The target is the small subunit of phosphomevalonate dehydratase from the archaeon Methanococcoides burtonii. Its binding site is made mostly of loops, bordered by strands, and mixes charged side chains with hydrophobic patches. The binder is an antibody Fv, with VH and VL each numbered sequentially.

Target sequence: MVTIKIECRTIARGVAEGEVLLSEDALSFLGNVDPKTGVVVDPGHAIYGECIRDKILVFPHGKGSTVGSYVIYQLKKNNVSPAAMINIDSEPIVAVGAIISDIPLVDRLDKDPFTIFKNGDRVKVDSTSGFVELMDR

Starting design: VH: QVQLVQSGAEVKKPGASVKVSCKASGYTFTSGYNHWVRQAPGQGLEWMGRILPYSGRTKYAPRLQDRVTMTRDTSTSTVYMELSSLRSEDTAVYYCARVLSLPRFYWGQGTTVTVSS VL: DVVMTQSPLSLPVTLGQPASISCKSSQSFLYENGKRSLNWFQQRPGQSPRRLIYEASKRASGVPDRFSGSGSGTDFTLKISRVEAEDVGVYYCMQNLQSLWTFGQGTRLEIK

Computed backbone of the complex, before any changes:
Amino acid sequence: MVTIKIECRTIARGVAEGEVLLSEDALSFLGNVDPKTGVVVDPGHAIYGECIRDKILVFPHGKGSTVGSYVIYQLKKNNVSPAAMINIDSEPIVAVGAIISDIPLVDRLDKDPFTIFKNGDRVKVDSTSGFVELMDR
Amino acid sequence: QVQLVQSGAEVKKPGASVKVSCKASGYTFTSGYNHWVRQAPGQGLEWMGRILPYSGRTKYAPRLQDRVTMTRDTSTSTVYMELSSLRSEDTAVYYCARVLSLPRFYWGQGTTVTVSS
Amino acid sequence: DVVMTQSPLSLPVTLGQPASISCKSSQSFLYENGKRSLNWFQQRPGQSPRRLIYEASKRASGVPDRFSGSGSGTDFTLKISRVEAEDVGVYYCMQNLQSLWTFGQGTRLEIK
Repeated sequence: MVTIKIECRTIARGVAEGEVLLSEDALSFLGNVDPKTGVVVDPGHAIYGECIRDKILVFPHGKGSTVGSYVIYQLKKNNVSPAAMINIDSEPIVAVGAIISDIPLVDRLDKDPFTIFKNGDRVKVDSTSGFVELMDR
Repeated sequence: QVQLVQSGAEVKKPGASVKVSCKASGYTFTSGYNHWVRQAPGQGLEWMGRILPYSGRTKYAPRLQDRVTMTRDTSTSTVYMELSSLRSEDTAVYYCARVLSLPRFYWGQGTTVTVSS
Repeated sequence: DVVMTQSPLSLPVTLGQPASISCKSSQSFLYENGKRSLNWFQQRPGQSPRRLIYEASKRASGVPDRFSGSGSGTDFTLKISRVEAEDVGVYYCMQNLQSLWTFGQGTRLEIK
């Protein structure tokens, strides 16, 4: 088994492991995600119809309303949140949402996540130590 | 349809600066990195650096980092590369390039910059 | 720093014959034996580069099946099964796993 260790910046502490779900579209939690199901419900979104529950959710940055932090909290309370999140550069709404929901969040990976990850990859996010580990092949 | 359209050819004297623009369309401008690559006449491709349009954060090739500046304007979906203290060896075609996700990779048409005394 | 080394740098080929271009990396990329990060570009005279191969062996959209890529670890190969006149140009390997892109020196393919 071969792994790649990727340095990153810690935004919200924690450790989680899961299957990667890549979205090359920015994500508006208020508009794109159903807080009761964790399903992406905006038909125009790149990951429309996908469920984010327990995924290592990779997206470039958040967008939209400041209410998005609260939607992330609702996702956590409803047990349909991601296991962790990876951004290229995080924006404050998602950062606050991750922190208040105890969802690990990292950004500024030393490798471009959209060139190194594919859907279905198994990834460990160790935000507390500041690295991501691409596992299993 | 994804397009990267660059500004026109430039002729400059040594010691001057040049600023090349690259206007993007057909994709979400802020979602990933834009790159710059140059090619001197008869030579290979040289990576110059990248910019993340969302935040403006950059990374430059070490050989050029003292002279290159990359910026963007999100209101016009345009990235810029400025190279200062020009020398004759900076004569090249300058390309902007973008990776969206595998397998999508796009190049601009190139901008010829000529540095001559 | 990663160095990508191509050989040959000049490749004269008779029309209809196969061609083969080697690319060697100074570092082994362990994940998937380096395949995920390895690309091949074609640059026809007077044109922008275009990607032919990604992930070492996958053809980009619109690339004829006479082009194939292979290799792993530090050694990668681009093959053209039957060279056509439109294949004239310069071919580059490139890795993009690291935070910066690194190109090979290029291989100039010509019809002899």

In the starting design, VH covers the target loops bearing Glu24, His61, Ile88 and Asp89. VL meets the target stretch from Lys111 to Asp121 and a hydrophobic patch formed by target Val2, Ile4 and Leu134. All structures and outcomes here come from computation, not experiment. Each mutant is made from the current lead, initially the starting design, and compared with it.

## Mutant 1: VL 31

VL Tyr31→Lys replaces a CDR-L1 ring that rests on target Ile4 and Leu134. The predicted effect is neutral, and Tyr stays. Lys finds no steady partner, but neighboring VL Glu32 now contacts target Ile4, and CDR-L3 gains hydrogen bonds to target Asp112 and Thr115. These may offset the lost packing.

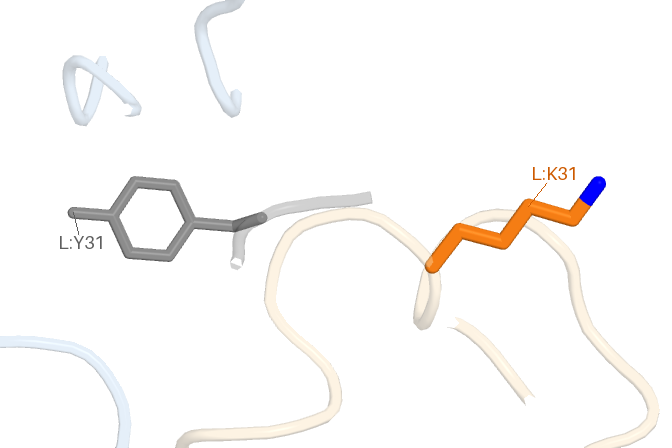
VL Tyr31→Lys, with the old binder overlaid on the new pose, the old side chain gray and the new one orange; target residues, blue in other close-ups, are too distant to appear. In every panel, a dashed line is a polar contact in that particular model; some don't hold up in repeat predictions, and the text doesn't count them.

## Mutant 2: VH 31 and 57

VH Ser31→Gly is paired with VH Arg57→Glu. Ser31 hydrogen-bonds to the backbone of target Glu24 and touches Pro60, while Arg57 forms a salt bridge with target Asp89 and lies against Arg108. The pair is expected to reduce affinity and is dropped. Gly only grazes the target, Glu has no steady contact, and VH Leu52 and Ser55 also let go of target Asp89. Disruption around that acid is a likely cause, though Gly may contribute.

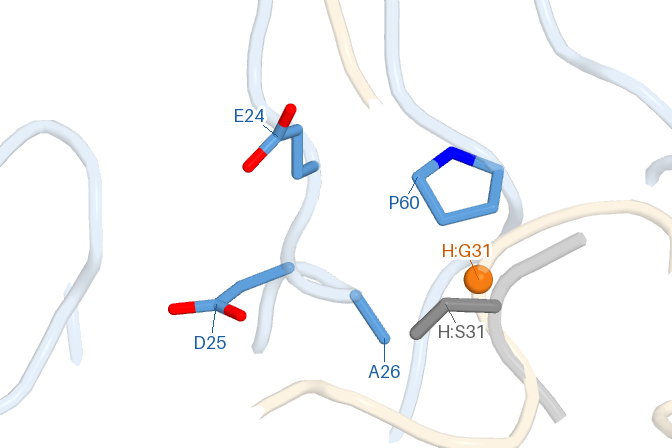
VH Ser31→Gly beside target Glu24, Asp25, Ala26 and Pro60.

## Mutant 3: VH 30, 31 and 54, VL 98

This mutant combines VH Thr30→Asn, Ser31→Val and Tyr54→Leu with VL Gln98→Arg. Thr30 hydrogen-bonds to target His61, Ser31 meets target Glu24 and Pro60, Tyr54 lies against target His61 and Asp89, and Gln98 skims target Asp110 and Lys111. The modelled interface deteriorates sharply. The binder cannot be placed reliably, so contacts cannot show which substitution is responsible.

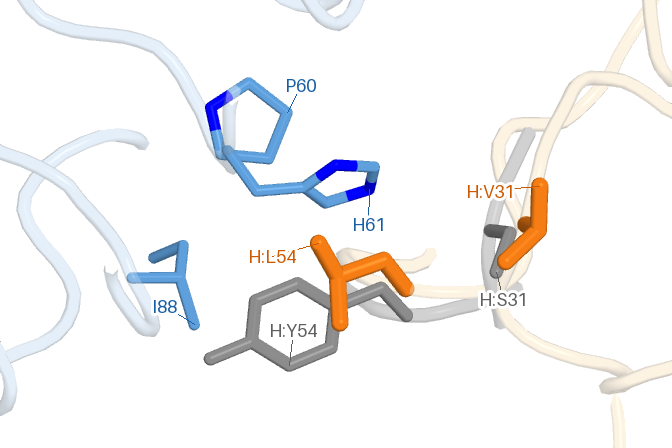
VH Tyr54→Leu and Ser31→Val near target Pro60, His61 and Ile88, with the old binder overlaid on the new pose.

## Mutant 4: VH 101, VL 97

VH Ser101→Asn alters a hydrogen-bonding partner of target Glu24, and VL Leu97→Phe enlarges a side chain touching target Lys111 and Ile116. Together they are predicted to stabilize the complex, and the mutant becomes the current lead. Asn keeps a hydrogen bond to target Glu24, while Phe holds target Lys111 and trades Ile116 for Ile4. The longer reach of either side chain could explain the gain.

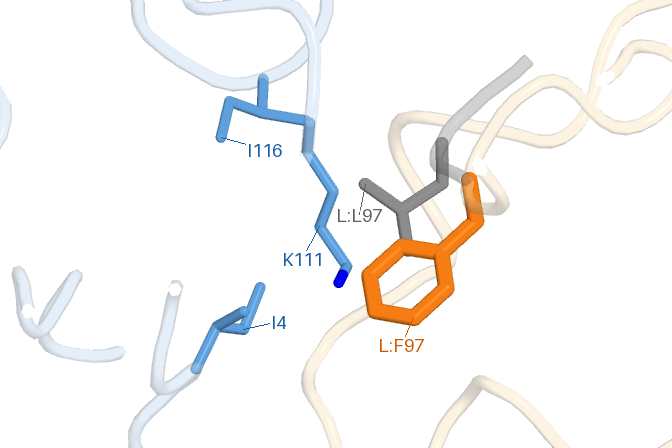
VL Leu97→Phe with target Ile4, Lys111 and Ile116.

## Mutant 5: VH 102, VL 97

VH Leu102→Ile comes with the reversion VL Phe97→Leu. Leu102 shares a backbone hydrogen bond with target Phe114 and touches Thr115 and Lys118; Phe97 contacts target Ile4 and Lys111. The predicted effect is probably negative, so the current lead stands. Leu97 returns to target Lys111 and Ile116, while Ile102 merely brushes target Phe114. Branching close to the backbone may fit poorly at VH 102, but that substitution is not tested alone.

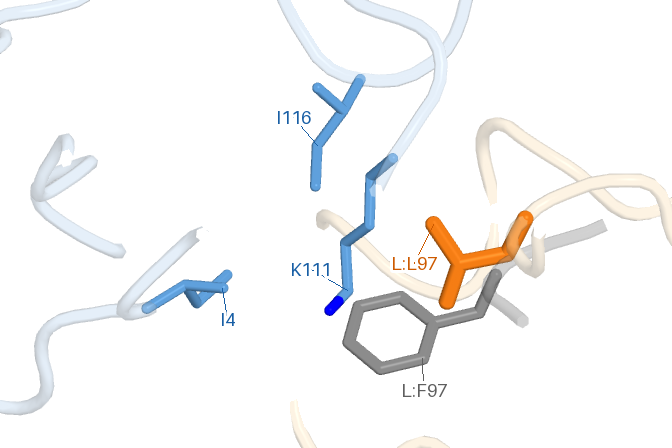
VL Phe97→Leu with target Ile4, Lys111 and Ile116.

## Mutant 6: VL 33, 34, 97 and 100

The substitutions are VL Asn33→Ala, Gly34→Glu, Phe97→Leu and Leu100→Pro. Asn33 scarcely reaches target Asp136, Phe97 touches target Ile4 and Lys111, and the other two lack steady contacts. The set is predicted to boost binding, and all four are carried forward.

Ala33 now sits against target Leu134 and Glu34 against target Ile4, while VL Tyr31 gains target Val2. Leu97 retains target Lys111, and Pro100 has no steady partner. Fuller coverage of the hydrophobic patch by CDR-L1 is a plausible reason, since even glutamate has methylene groups that can pack.

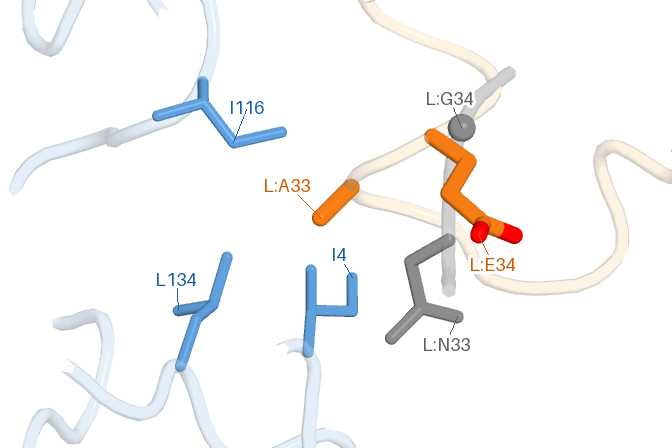
VL Asn33→Ala and Gly34→Glu near target Ile4, Ile116 and Leu134, with the old binder overlaid on the new pose.

## Mutant 7: VH 102, VL 58

VH Leu102→Tyr and VL Lys58→Trp introduce two aromatics. In the current lead, Leu102 only grazes target Thr115, and Lys58 sits near the like charge of target Lys118. The mutant is predicted to diminish binding. Neither ring finds a steady contact, so any relief of repulsion apparently falls short; the contacts do not clearly explain the loss.

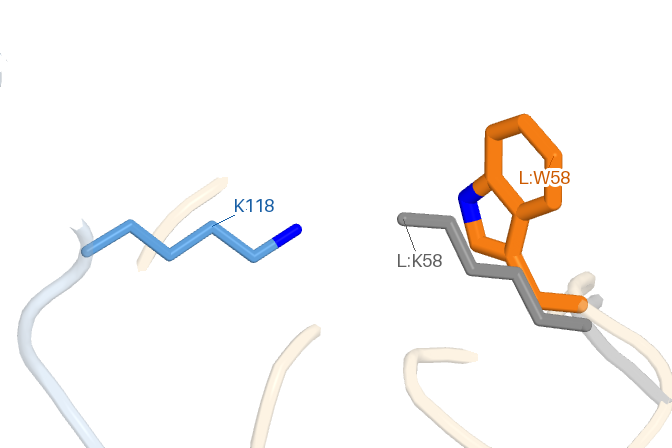
VL Lys58→Trp near target Lys118.

## Mutant 8: VH 31

VH Ser31→Ile puts a hydrophobic side chain where Ser touches target Pro60. Expected affinity is about the same, and Ser stays. Ile contacts that same proline, suggesting that there is room for bulk but little use for it.

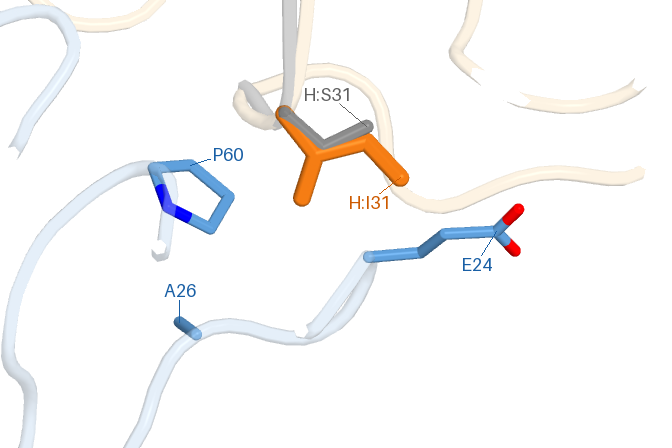
VH Ser31→Ile beside target Glu24, Ala26 and Pro60.

## Mutant 9: VL 31

VL Tyr31→Trp enlarges the ring that now lies on target Val2, Ile4 and Asp136. The modelled interface neither improves nor deteriorates, and Tyr is retained. Trp covers the same residues, so the smaller ring seems sufficient.

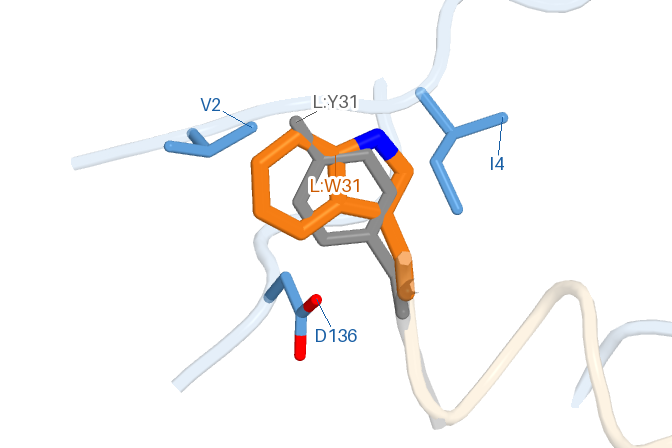
VL Tyr31→Trp with target Val2, Ile4 and Asp136.

## Mutant 10: VH 54 and 57

VH Tyr54→Phe removes a hydroxyl from the ring on target His61 and Asp89, and VH Arg57→Asp reverses the charge that pairs with target Asp89. The predicted effect is strongly negative. Phe keeps the ring's contacts and adds target Glu91, whereas Asp57 has no steady partner. The lost salt bridge is the likelier cause, though a role for the hydroxyl is not excluded.

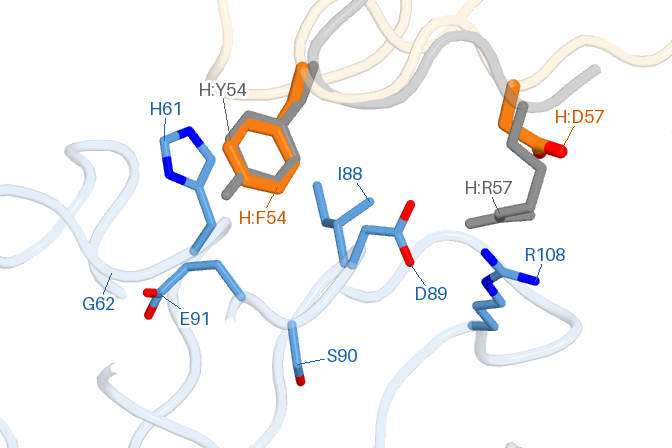
VH Tyr54→Phe and Arg57→Asp among target residues including His61, Asp89, Glu91 and Arg108.

## Mutant 11: VL 97

VL Leu97→Glu places an acid where Leu leans on target Lys111. Predicted binding is essentially unchanged, and Leu stays. Glu preserves the packing and adds a salt bridge to that lysine. The cost of stripping water from both charges may cancel their attraction.

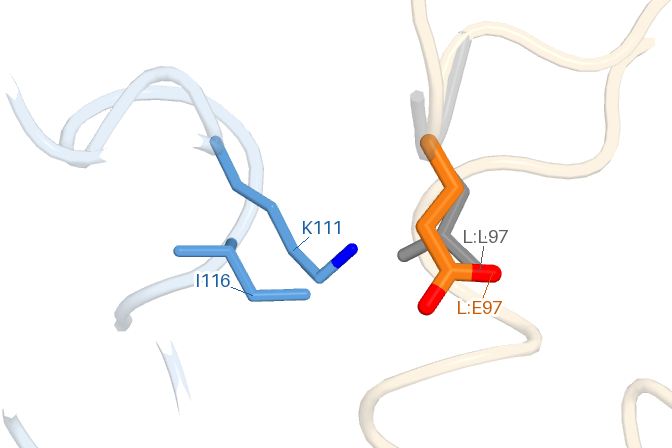
VL Leu97→Glu with target Lys111 and Ile116.

## Mutant 12: VH 52 and 57, VL 32 and 33

VH Leu52→Trp and Arg57→Phe join VL Glu32→Lys and Ala33→Asn. Leu52 touches target Ile88 and Asp89, Arg57 pairs with target Asp89, Glu32 skims target Asp136, and Ala33 contacts target Leu134. The combination is predicted to destabilize the complex greatly. No reliable pose emerges. Crowding and lost charge pairing at target Asp89 are possible causes, but the VL substitutions may matter too.

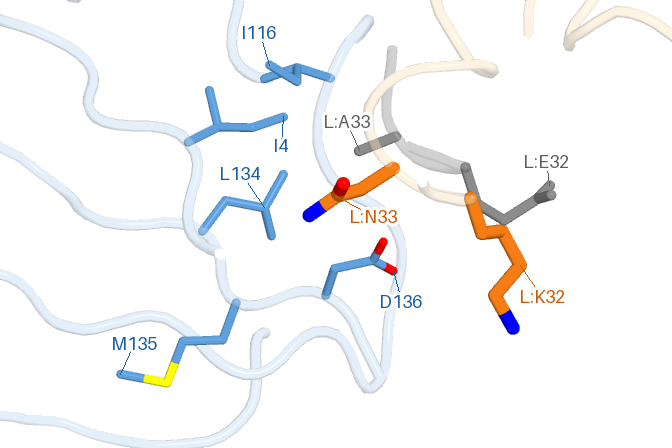
VL Ala33→Asn and Glu32→Lys near target Ile4, Ile116, Leu134, Met135 and Asp136.

## Mutant 13: VH 28 and 57

VH Thr28→Ser changes a residue without steady contacts, and VH Arg57→Glu changes the one beside target Asp89 and Arg108. This pair is expected to reduce affinity severely. Ser28 just reaches target Asp25. Glu57 forms a salt bridge with target Arg108 but also sits close to the negative charge of target Asp89. Pairing with Arg108 appears to be a poor replacement for pairing with Asp89.

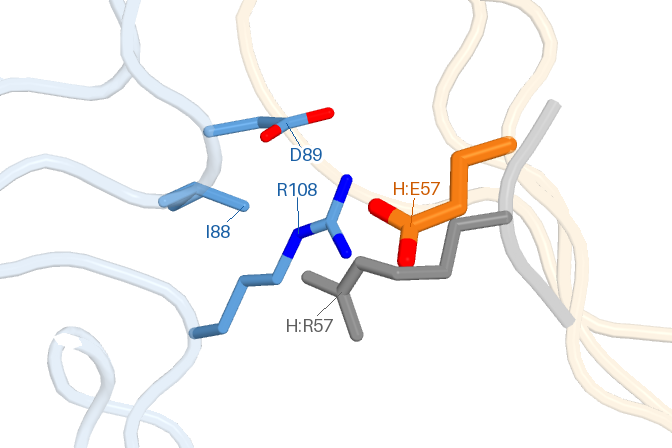
VH Arg57→Glu with target Ile88, Asp89 and Arg108.

## Mutant 14: VH 57 and 101

VH Arg57→Asp replaces the salt-bridge partner of target Asp89, and VH Asn101→Thr replaces a residue resting on target Glu24. The modelled interface deteriorates markedly. Thr hydrogen-bonds to target Glu24 and also touches Phe114, but Asp57 holds nothing steadily. Since Thr is well engaged, the loss probably comes from VH 57.

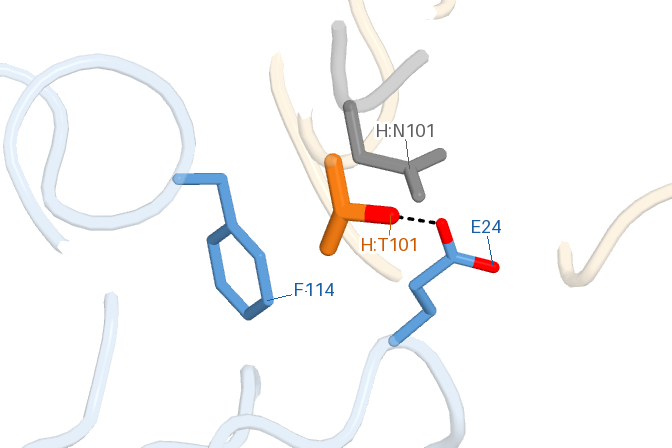
VH Asn101→Thr with target Glu24 and Phe114.

## Mutant 15: VH 30

VH Thr30→Gln lengthens a side chain that hydrogen-bonds to target His61. The predicted effect is negligible, and Thr remains. Gln hardly meets the histidine, but VH Ser31 takes up a hydrogen bond to it, which may compensate.

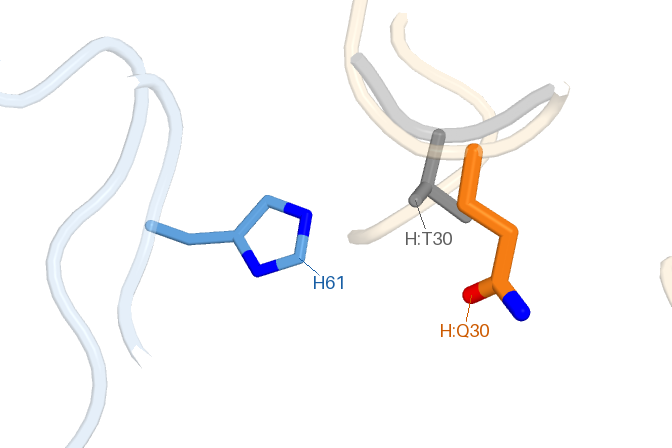
VH Thr30→Gln beside target His61.

## Mutant 16: VL 37

VL Ser37→Asn extends a residue that only brushes target Thr115. The substitution is expected to enhance affinity and enters the current lead. Asn lies against target Thr115 and hydrogen-bonds to both its backbone and its side chain, and VH Val99 now touches that threonine too. Made alone, this substitution can take the credit. The amide likely spans a gap that the shorter Ser cannot.

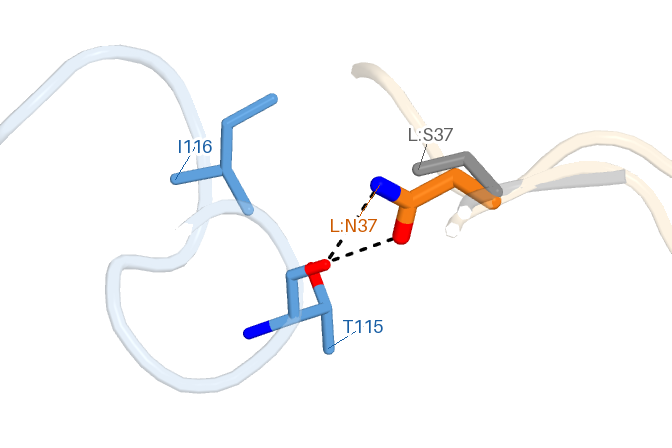
VL Ser37→Asn with target Thr115 and Ile116.

## Mutant 17: VL 33 and 97

VL Ala33→Pro and Leu97→Phe alter residues touching target Leu134 and Lys111, respectively. Predicted stability stays level, and neither is kept. Pro adds contacts with target Ile4 and Asp136, Phe adds target Ile116, and VL Glu32 gains salt bridges to target Lys118 and Arg137. Losses elsewhere, including VL Tyr31 against target Ile4, may balance these.

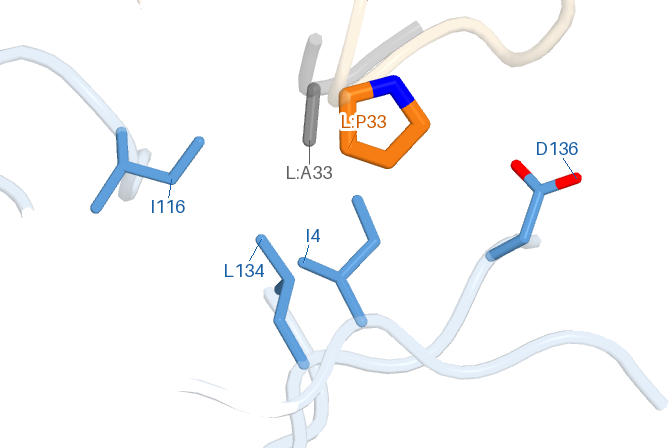
VL Ala33→Pro with target Ile4, Ile116, Leu134 and Asp136.

## Mutant 18: VH 99, VL 33

VH Val99→Glu and VL Ala33→Asn put polar groups in place of side chains touching target Thr115 and Leu134, respectively. The mutant is predicted to diminish binding greatly and is dropped. Its pose is too uncertain for contacts to be read. Burying a charge beside target Thr115 could be costly, but the effect of Asn33 cannot be separated out.

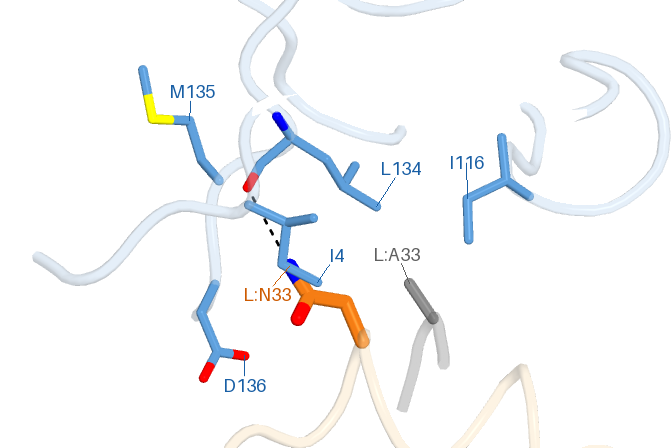
VL Ala33→Asn near target Ile4, Ile116, Leu134, Met135 and Asp136.

## The final design

Mutant 16 is the best design overall, with a modelled interface far better than that of the start. It carries VH Ser101→Asn and VL Asn33→Ala, Gly34→Glu, Ser37→Asn and Leu100→Pro.

Final design: VH: QVQLVQSGAEVKKPGASVKVSCKASGYTFTSGYNHWVRQAPGQGLEWMGRILPYSGRTKYAPRLQDRVTMTRDTSTSTVYMELSSLRSEDTAVYYCARVLNLPRFYWGQGTTVTVSS VL: DVVMTQSPLSLPVTLGQPASISCKSSQSFLYEAEKRNLNWFQQRPGQSPRRLIYEASKRASGVPDRFSGSGSGTDFTLKISRVEAEDVGVYYCMQNLQSPWTFGQGTRLEIK

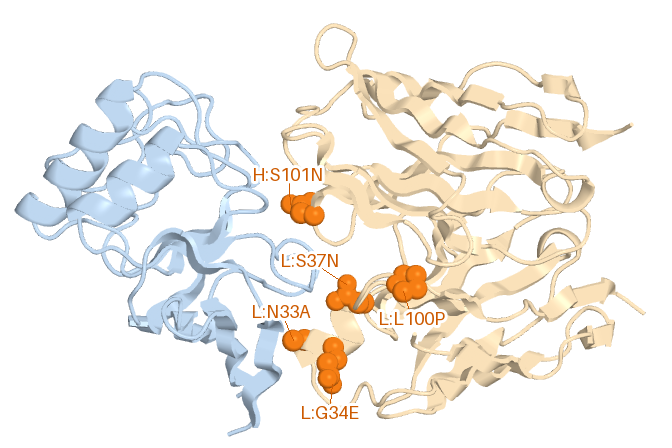
The final complex, with the target pale blue, the binder pale orange and side chains that differ from the start as orange spheres.

## What this target wants

The predictions favor Arg at VH 57, paired with target Asp89 despite the nearby target Arg108. Around it, VH Leu52 and Tyr54 supply packing and VH Ser55 a hydrogen bond. Every mutant that replaces this Arg loses predicted binding, although each also carries other substitutions.

At target Thr115, the predictions favor an amide at VL 37, with nonpolar VH Val99 and Leu102 alongside. The hydrophobic patch of target Val2, Ile4 and Leu134 appears to suit close packing by VL Tyr31, Ala33 and Glu34. The best design also meets target Glu24 with VH Asn101 and Arg104, target Asp121 with VL Arg36, and target Lys118 with VL Glu55.

VH 30, VH 31, VL 31 and VL 97 tolerate some variety, but extra bulk or a new salt bridge there brings no predicted gain on its own. The predictions argue most consistently against an acid at VH 57. More tentatively, because the evidence comes from single combinations, they disfavor a charge at VH 99, large aromatics at VH 52, VH 102 or VL 58, and changing VH 30, 31 and 54 together around target His61.